# Recognition of a bacterial HNH endonuclease by a helical minibinder

Target, a bacterial HNH endonuclease: MSHTRISPALRQAVAERSGHRCSYCQTAESITGSLFTVDHIVPESLGGQTALDNLCLACWECNLLKHDRIIATDPETGATVRLFNPNTQAWREHFSWQMVGLLIVGLTSTGRATVNAIRLNRPALVNARRLWIQIGSHPPQD

Starting binder, 84 residues: SLREVLRELYKEAMESDEEEKELEEEFAEEIREYIKKEYGKELSEEEYKMFASKFLNAVFQMPEEEFDFVVNQFAKLIENILAE

Predicted starting complex, target first:
């Protein structure tokens, strides 16, 4: 179909590769009870392909806040850098959990730019994490 | 309601033979008109375009039986932004 861009099989492959977690905030689909979206890492508007190596799983808010951009400003240095790419970069090389999983801290320029641009510590998400930590469901061990 | 607007836009996306760019522009305008009328707010053109683009992307990737879920999730996203 001209308006169907991601097959069910491709969507499933993307979700499974991500462990059914958002590629950016690491929130699990299972703890939210929501299906997440498949997002183009390089947007189609910038020439990104609809292929497994350019797709990732993202929660609705991270997907919306990422917009259709691939760069952002590191608030510490003022430099413009690439956003974190979940398919080519390791999450733990660019981010770490702080306060037992309450906050995500950027470890690199890309990590800091991504935390700021996608608002990975937005108040509603931090409040949710606080509850999830209390019941032993957060943070992810890997 | 915002959900009724989004339901109609969802159905239009599934039935239209227009290019995605043209649908995006139409949806951005429809969302802008609703928000202005019902909330008295004017967001940036980029924000309306973002809402339209992300909504269309969700419509075209989710199974049709998830229609209500997509509409409700996207309505909540917009409502949260407007509450800030």
């Amino acid at each position: 179909m001209s308006h169907t861009r991601i097959s069910p099989a491709l969507r499933q492959a993307v979700a499974e590769r991500s462990g059914h977690r958002c590629s950016y905030c690491q929130t699990a689909e299972s703890i939210t009870g929501s299906l997440f979206t498949v997002d183009h890492i390089v947007p189609e508007s910038l020439g990104g392909q609809t292929a497994l190596d350019n797709l990732c799983l993202a929660c609705w808010e991270c997907n919306l806040l990422k917009h259709d951009r691939i760069i952002a400003t590191d608030p510490e240095t003022g430099a413009t850098v690439r956003l974190f790419n979940p398919n080519t970069q390791a999450w733990r090389e660019h981010f770490s959990w702080q306060m037992v999983g309450l906050l995500i801290v950027g470890l690199t320029s890309t990590g800091r730019a991504t935390v700021n641009a996608i608002r990975l510590n937005r108040p509603a998400l931090v409040n949710a994490r606080r509850l999830w930590i209390q019941i032993g469901s957060h943070p992810p061990q890997d | 309601s915002l959900r009724e607007v989004l339901r109609e836009l969802y159905k239009e996306a599934m039935e239209s033979d227009e290019e995605e760019k043209e649908l995006e522009e139409e949806f951005a305008e429809e969302i802008r008109e609703y928000i202005k009328k019902e909330y008295g707010k004017e967001l940036s053109e980029e924000e309306y375009k973002m809402f339209a683009s992300k909504f269309l992307n969700a419509v075209f990737q989710m199974p049709e039986e998830e229609f209500d879920f997509v509409v409700n999730q996207f309505a909540k996203l917009i409502e949260n932004i407007l509450a800030e």

The target site combines nonpolar side chains (L35, W60, L64), a short strand (T37 to D39) and an N-terminal stretch bearing H3, R5, I6 and R11. The binder meets it mainly with helices 3 and 4 and the loop between them.

All structures and binding changes here are computed predictions, not measurements. Each variant is made from and compared with the reference, the best design so far; its edits carry forward only if it becomes the new reference.

## 1. M62Q

The predicted effect of M62Q on affinity is strongly detrimental. In the binder's loop, M62 rests against the target's R11 and L35, whereas the glutamine variant cannot be placed reliably. A polar amide is probably a poor substitute for methionine against these aliphatic surfaces.

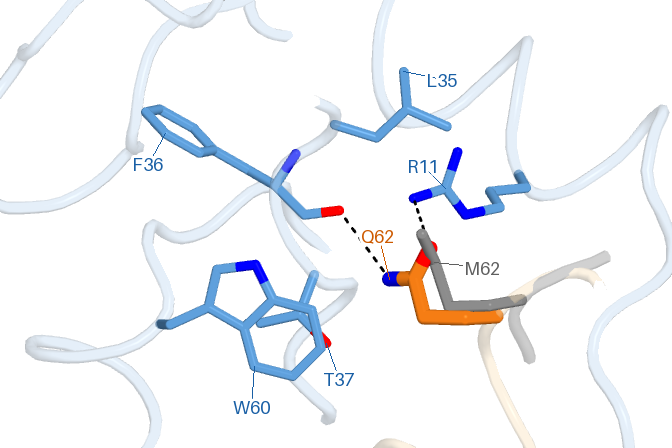
M62Q, with the old side chain gray, the new one orange, and target residues R11, L35, F36, T37 and W60 blue. The close-ups each come from a single predicted structure, whose polar contacts are dashed; the text goes by what most predictions agree on, which may be fewer bonds.

## 2. F69H

Taken alone, F69H is predicted to make binding much tighter. On helix 4, phenylalanine lies against the target's S34, L35 and W60. Histidine still touches S34 and adds hydrogen bonds to it and to the L35 backbone, suggesting that this loop rewards a ring with polar atoms. The variant becomes the reference.

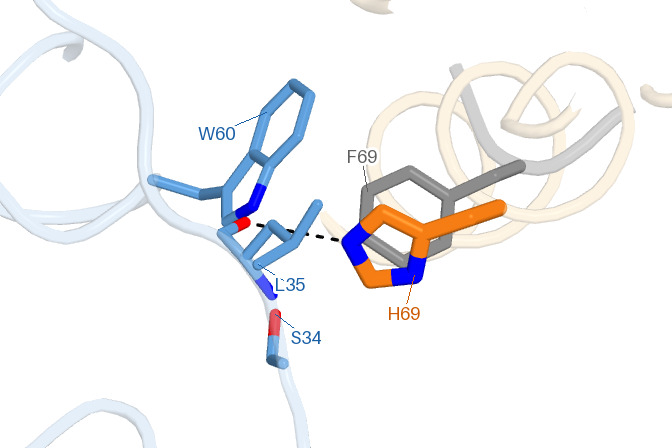
F69H beside target residues S34, L35 and W60.

## 3. M50R

In silico, M50R should lower affinity. Either side chain reaches from helix 3 to the target's L64 and H67. Elsewhere, the binder's K54 gains a hydrogen bond to the target's N63 backbone, but three binder-to-target links disappear: the E20–R5 and K54–D39 salt bridges and the N57–V38 hydrogen bond. A new charge one turn from K54 may unsettle the interface.

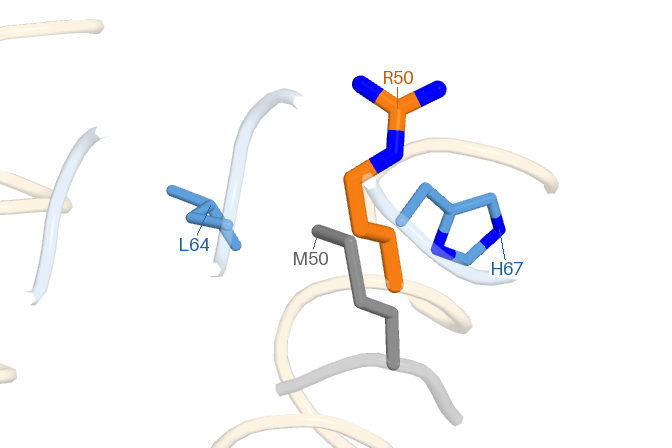
M50R beside target residues L64 and H67.

## 4. M14W

With M14W installed, the design is expected to be an inferior binder. Methionine on helix 1 has no lasting contact, while tryptophan reaches the target's R5. The same polar links change as in variant 3, so the indole may cost more than it adds, perhaps by displacing the binder's E20 from R5.

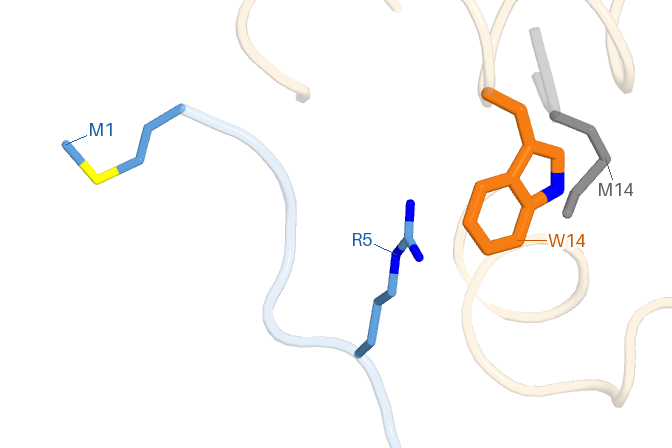
M14W with target residues M1 and R5.

## 5. Q73F

The modelled grip of the Q73F variant loosens. Glutamine on helix 4 leans on the target's W60, and phenylalanine extends to L64 as well. However, the binder's F51 leaves L64, and its L77 leaves the target's W60 and E61. The ring appears to crowd out neighbours that already cover this patch.

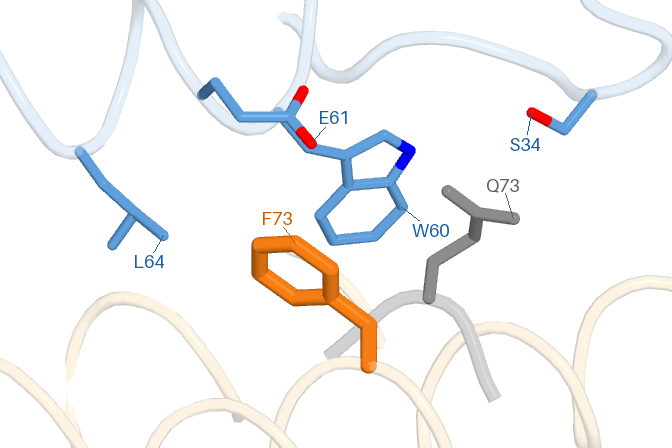
Q73F among target residues S34, W60, E61 and L64.

## 6. E19S, E20F and E84Q

Introduced into the reference, E19S, E20F and E84Q produce a predicted gain in binding. On helix 2, position 20 trades a salt bridge with the target's R5 for ring packing against its H3. The terminal Q84 gives up a salt bridge and only grazes the target's R119, while loop position 19 has no steady contact either way. The binder's Q61 gains a main-chain hydrogen bond with the backbone of target I6. No edit can be credited alone, and all three enter the reference.

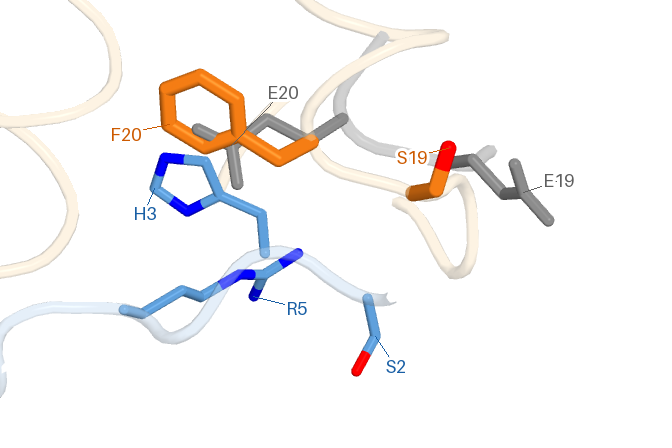
E20F and E19S with target residues S2, H3 and R5.

## 7. M50R

On this reference, the computed effect of M50R is strongly detrimental. Arginine again keeps methionine's contacts with target L64 and H67, but the new backbone bond between binder Q61 and target I6 is lost. The local contacts do not explain so large a penalty.

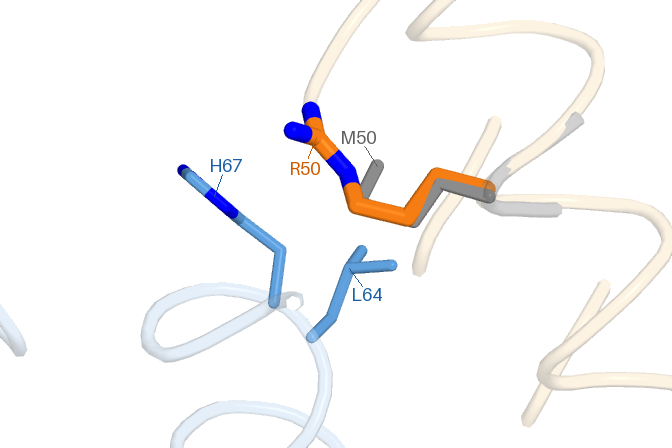
M50R next to the target's L64 and H67.

## 8. M50L, A58T and Q61W

Taken together, M50L, A58T and Q61W are predicted to weaken binding greatly. All lie on helix 3, where M50 covers target L64 and H67, A58 meets target W60, and Q61 bonds to the target backbone at I6 and V38. No dependable arrangement emerges for the variant. Added bulk at 58 or 61 is a plausible but unisolated cause.

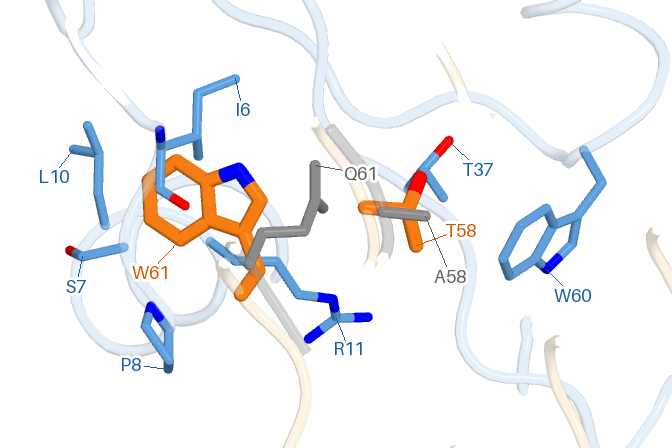
Q61W and A58T, laid onto the earlier design's pose, near target residues I6, R11, T37 and W60.

## 9. M50R, A58G and L82I

In silico, M50R, A58G and L82I should lower affinity sharply. R50 adds a hydrogen bond to target H67, but binder K54 loses touch with that histidine. Without alanine's methyl group, G58 scarcely reaches target W60, and glycine may also destabilize helix 3. Position 82, on helix 4, stays out of the interface. Variant 7 suggests that M50R could suffice for the loss.

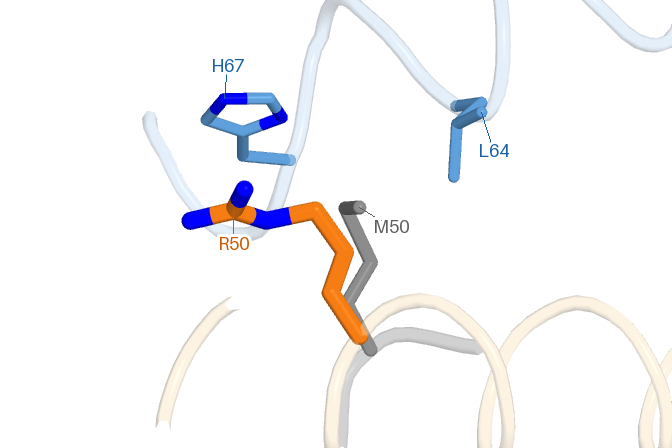
The M50R edit with target residues L64 and H67.

## 10. Q61E

With Q61E installed, the design is predicted to be a far poorer binder. Glutamate forms a salt bridge with target R11 and keeps the hydrogen bond to V38, but the binder shifts. The backbone bond to target I6 disappears, as does the bond from binder H69 to target S34. The neutral amide seems to suit this position better than a complementary charge does.

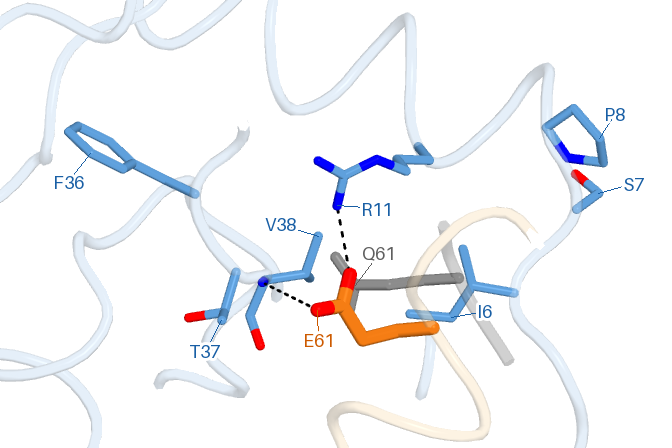
Q61E among target residues I6, R11, T37 and V38.

## 11. E47M, M50R and N57D

The computed grip loosens with E47M, M50R and N57D, all on helix 3. Position 47 makes no steady contact before or after, and position 50 keeps its partners. N57 only brushes target D39, whereas D57 sits near the like charge of target E44. Binder K54 loses its salt bridge, and binder Q61 loses its backbone bond to target I6. Repulsion may contribute, but cannot be separated from the effect of M50R.

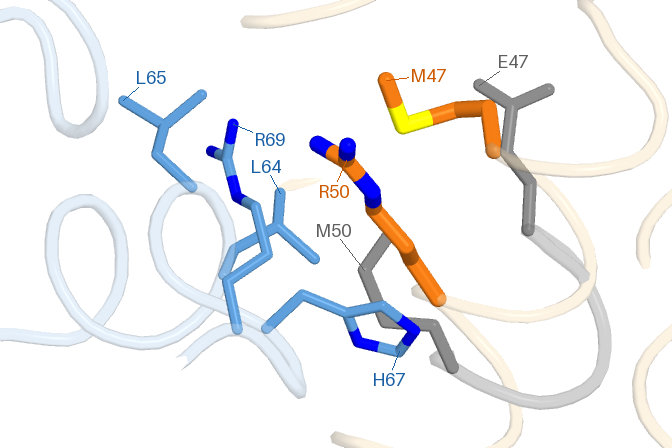
M50R and E47M with target residues L64, L65, H67 and R69.

## 12. Q61V, M62W and E66I

Introduced into the reference, Q61V, M62W and E66I produce a large predicted loss in binding. Beforehand, M62 nestles among the target's R11, L35, T37 and W60, and E66, in the same loop, touches L35. The variant's placement is uncertain. Valine cannot supply glutamine's side-chain hydrogen bond to target V38, and tryptophan may be too bulky for methionine's place, though neither is tested alone.

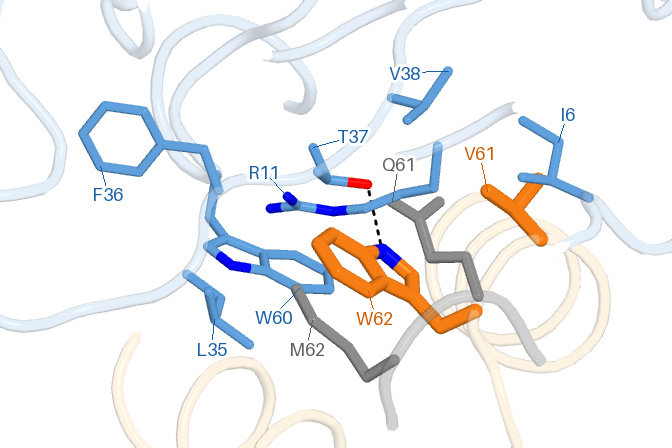
M62W and Q61V near target residues I6, R11, L35, T37, V38 and W60.

## 13. F20I, K54M and E66D

The expected effect of F20I, K54M and E66D on affinity is severely detrimental. K54, on helix 3, normally pairs with the target's D39, hydrogen-bonds to N63 and lies along L64 and H67. Methionine lacks the amino group for those polar links, which may be why no reliable complex is found. The altered binder residues 20 and 66, formerly against target H3 and L35, could also matter.

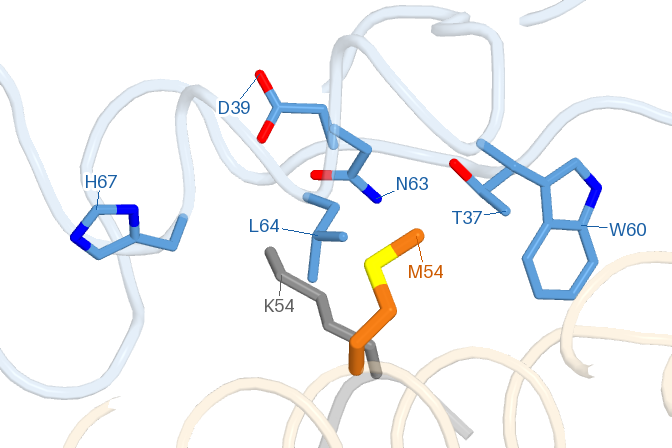
K54M among target residues D39, N63, L64 and H67.

## 14. F51L

Taken alone, the F51L variant is predicted to bind much less tightly than the reference. Phenylalanine on helix 3 presses against target L64, which the smaller leucine hardly reaches. Farther along, binder F60 leaves target R5, and binder Q61 loses its I6 backbone bond and R11 contact. The ring may help seat the whole helix.

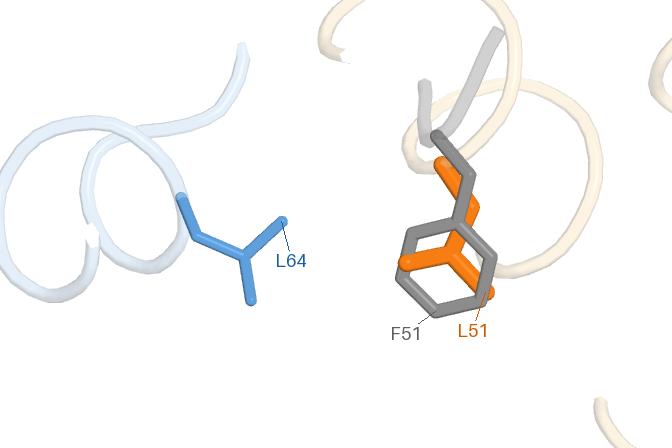
F51L opposite target residue L64.

## 15. N57D

In silico, N57D should lower affinity markedly. Asparagine skims the target's D39; aspartate instead contacts its H3. As in variant 11, binder K54 loses its salt bridge to D39 and binder Q61 its backbone bond to target I6. A carboxylate near the target's acidic residues probably disturbs this network.

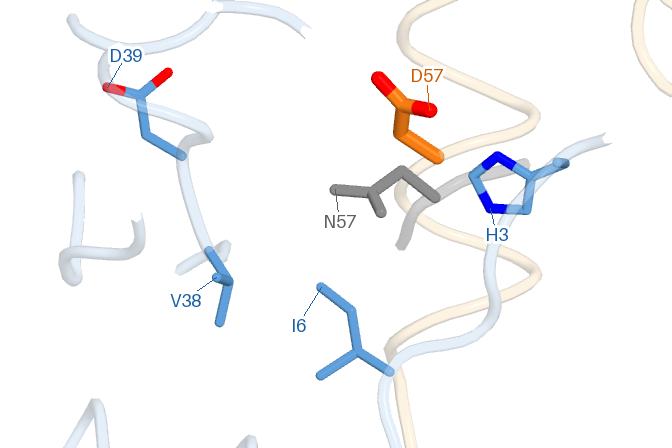
N57D with target residues H3, I6, V38 and D39.

## 16. Q73H

With Q73H installed, the design is expected to be a weaker binder. Histidine retains glutamine's contact with target W60, but one turn away the binder's H69 loses its hydrogen bonds to target S34 and L35. Like phenylalanine earlier, this ring at 73 seems to interfere with its neighbours.

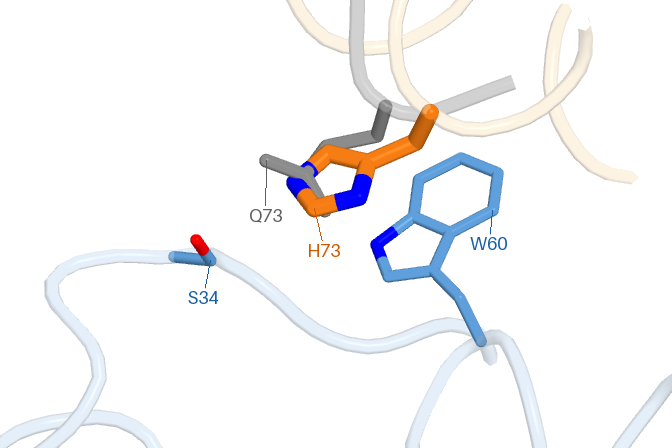
Q73H beside target residues S34 and W60.

## 17. M50R, F60R and H69F

The modelled grip loosens greatly with M50R, F60R and H69F. The variant has no trustworthy bound position, so its contacts are unknown. Each edit is suspect: M50R is unfavorable alone, F60R puts a positive charge where helix 3 meets target R5, and H69F removes the groups that bond to target S34 and L35.

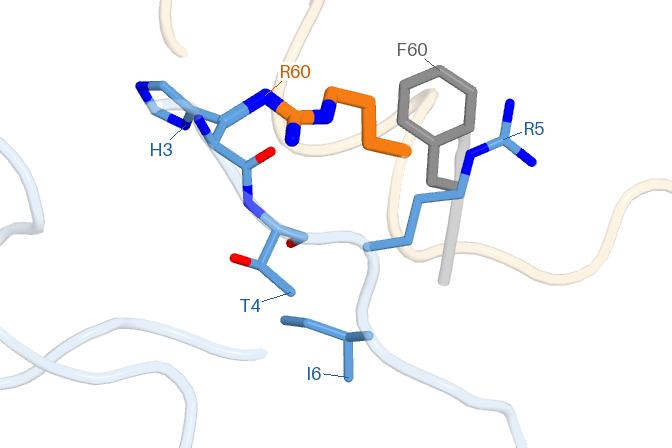
F60R with target residues H3, T4, R5 and I6.

## 18. F60Y, H69M and Q73F

Introduced into the reference, F60Y, H69M and Q73F produce a large computed loss in binding. Y60 keeps the packing against target R5 and adds a hydrogen bond. M69, however, exchanges histidine's hydrogen bonds for contact with target W60, and F73 again reaches target L64 while binder F51 loses it. The helix 4 edits probably outweigh any benefit from tyrosine, whose own effect is unknown.

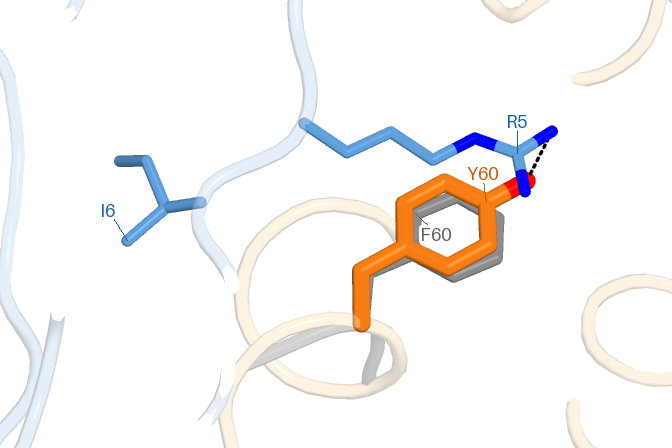
F60Y beside target residues R5 and I6.

## The best design and what the target favors

Variant 6 is the best overall. It carries E19S, E20F, F69H and E84Q, and is predicted to bind far better than the starting design, through a confidently modelled interface.

Final sequence: SLREVLRELYKEAMESDESFKELEEEFAEEIREYIKKEYGKELSEEEYKMFASKFLNAVFQMPEEEFDHVVNQFAKLIENILAQ

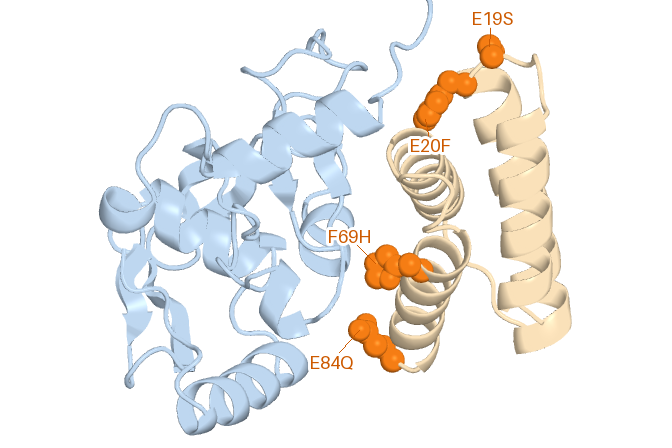
The final complex, with the target pale blue, the binder pale orange and side chains that differ from the start as orange spheres.

The predictions favor a binder that covers the target's nonpolar surface and makes precise polar contacts around it. The cover comes from binder methionines at 50 and 62, an aromatic ring at 51, a small alanine at 58, and V70, F74, L77 and I81 on helix 4. The polar contacts call for lysine at 54 facing target D39, neutral glutamine at 61 against the target backbone, and histidine at 69 beside target S34 and L35. Phenylalanine at 20 is favored too, though only as part of a joint edit.

The predictions disfavor arginine at binder position 50, a smaller leucine at 51, acids at 57 or 61, glutamine at 62, rings at 73 and tryptophan at 14. Several of these make a new contact while disrupting existing ones, so each edit is best judged across the whole interface.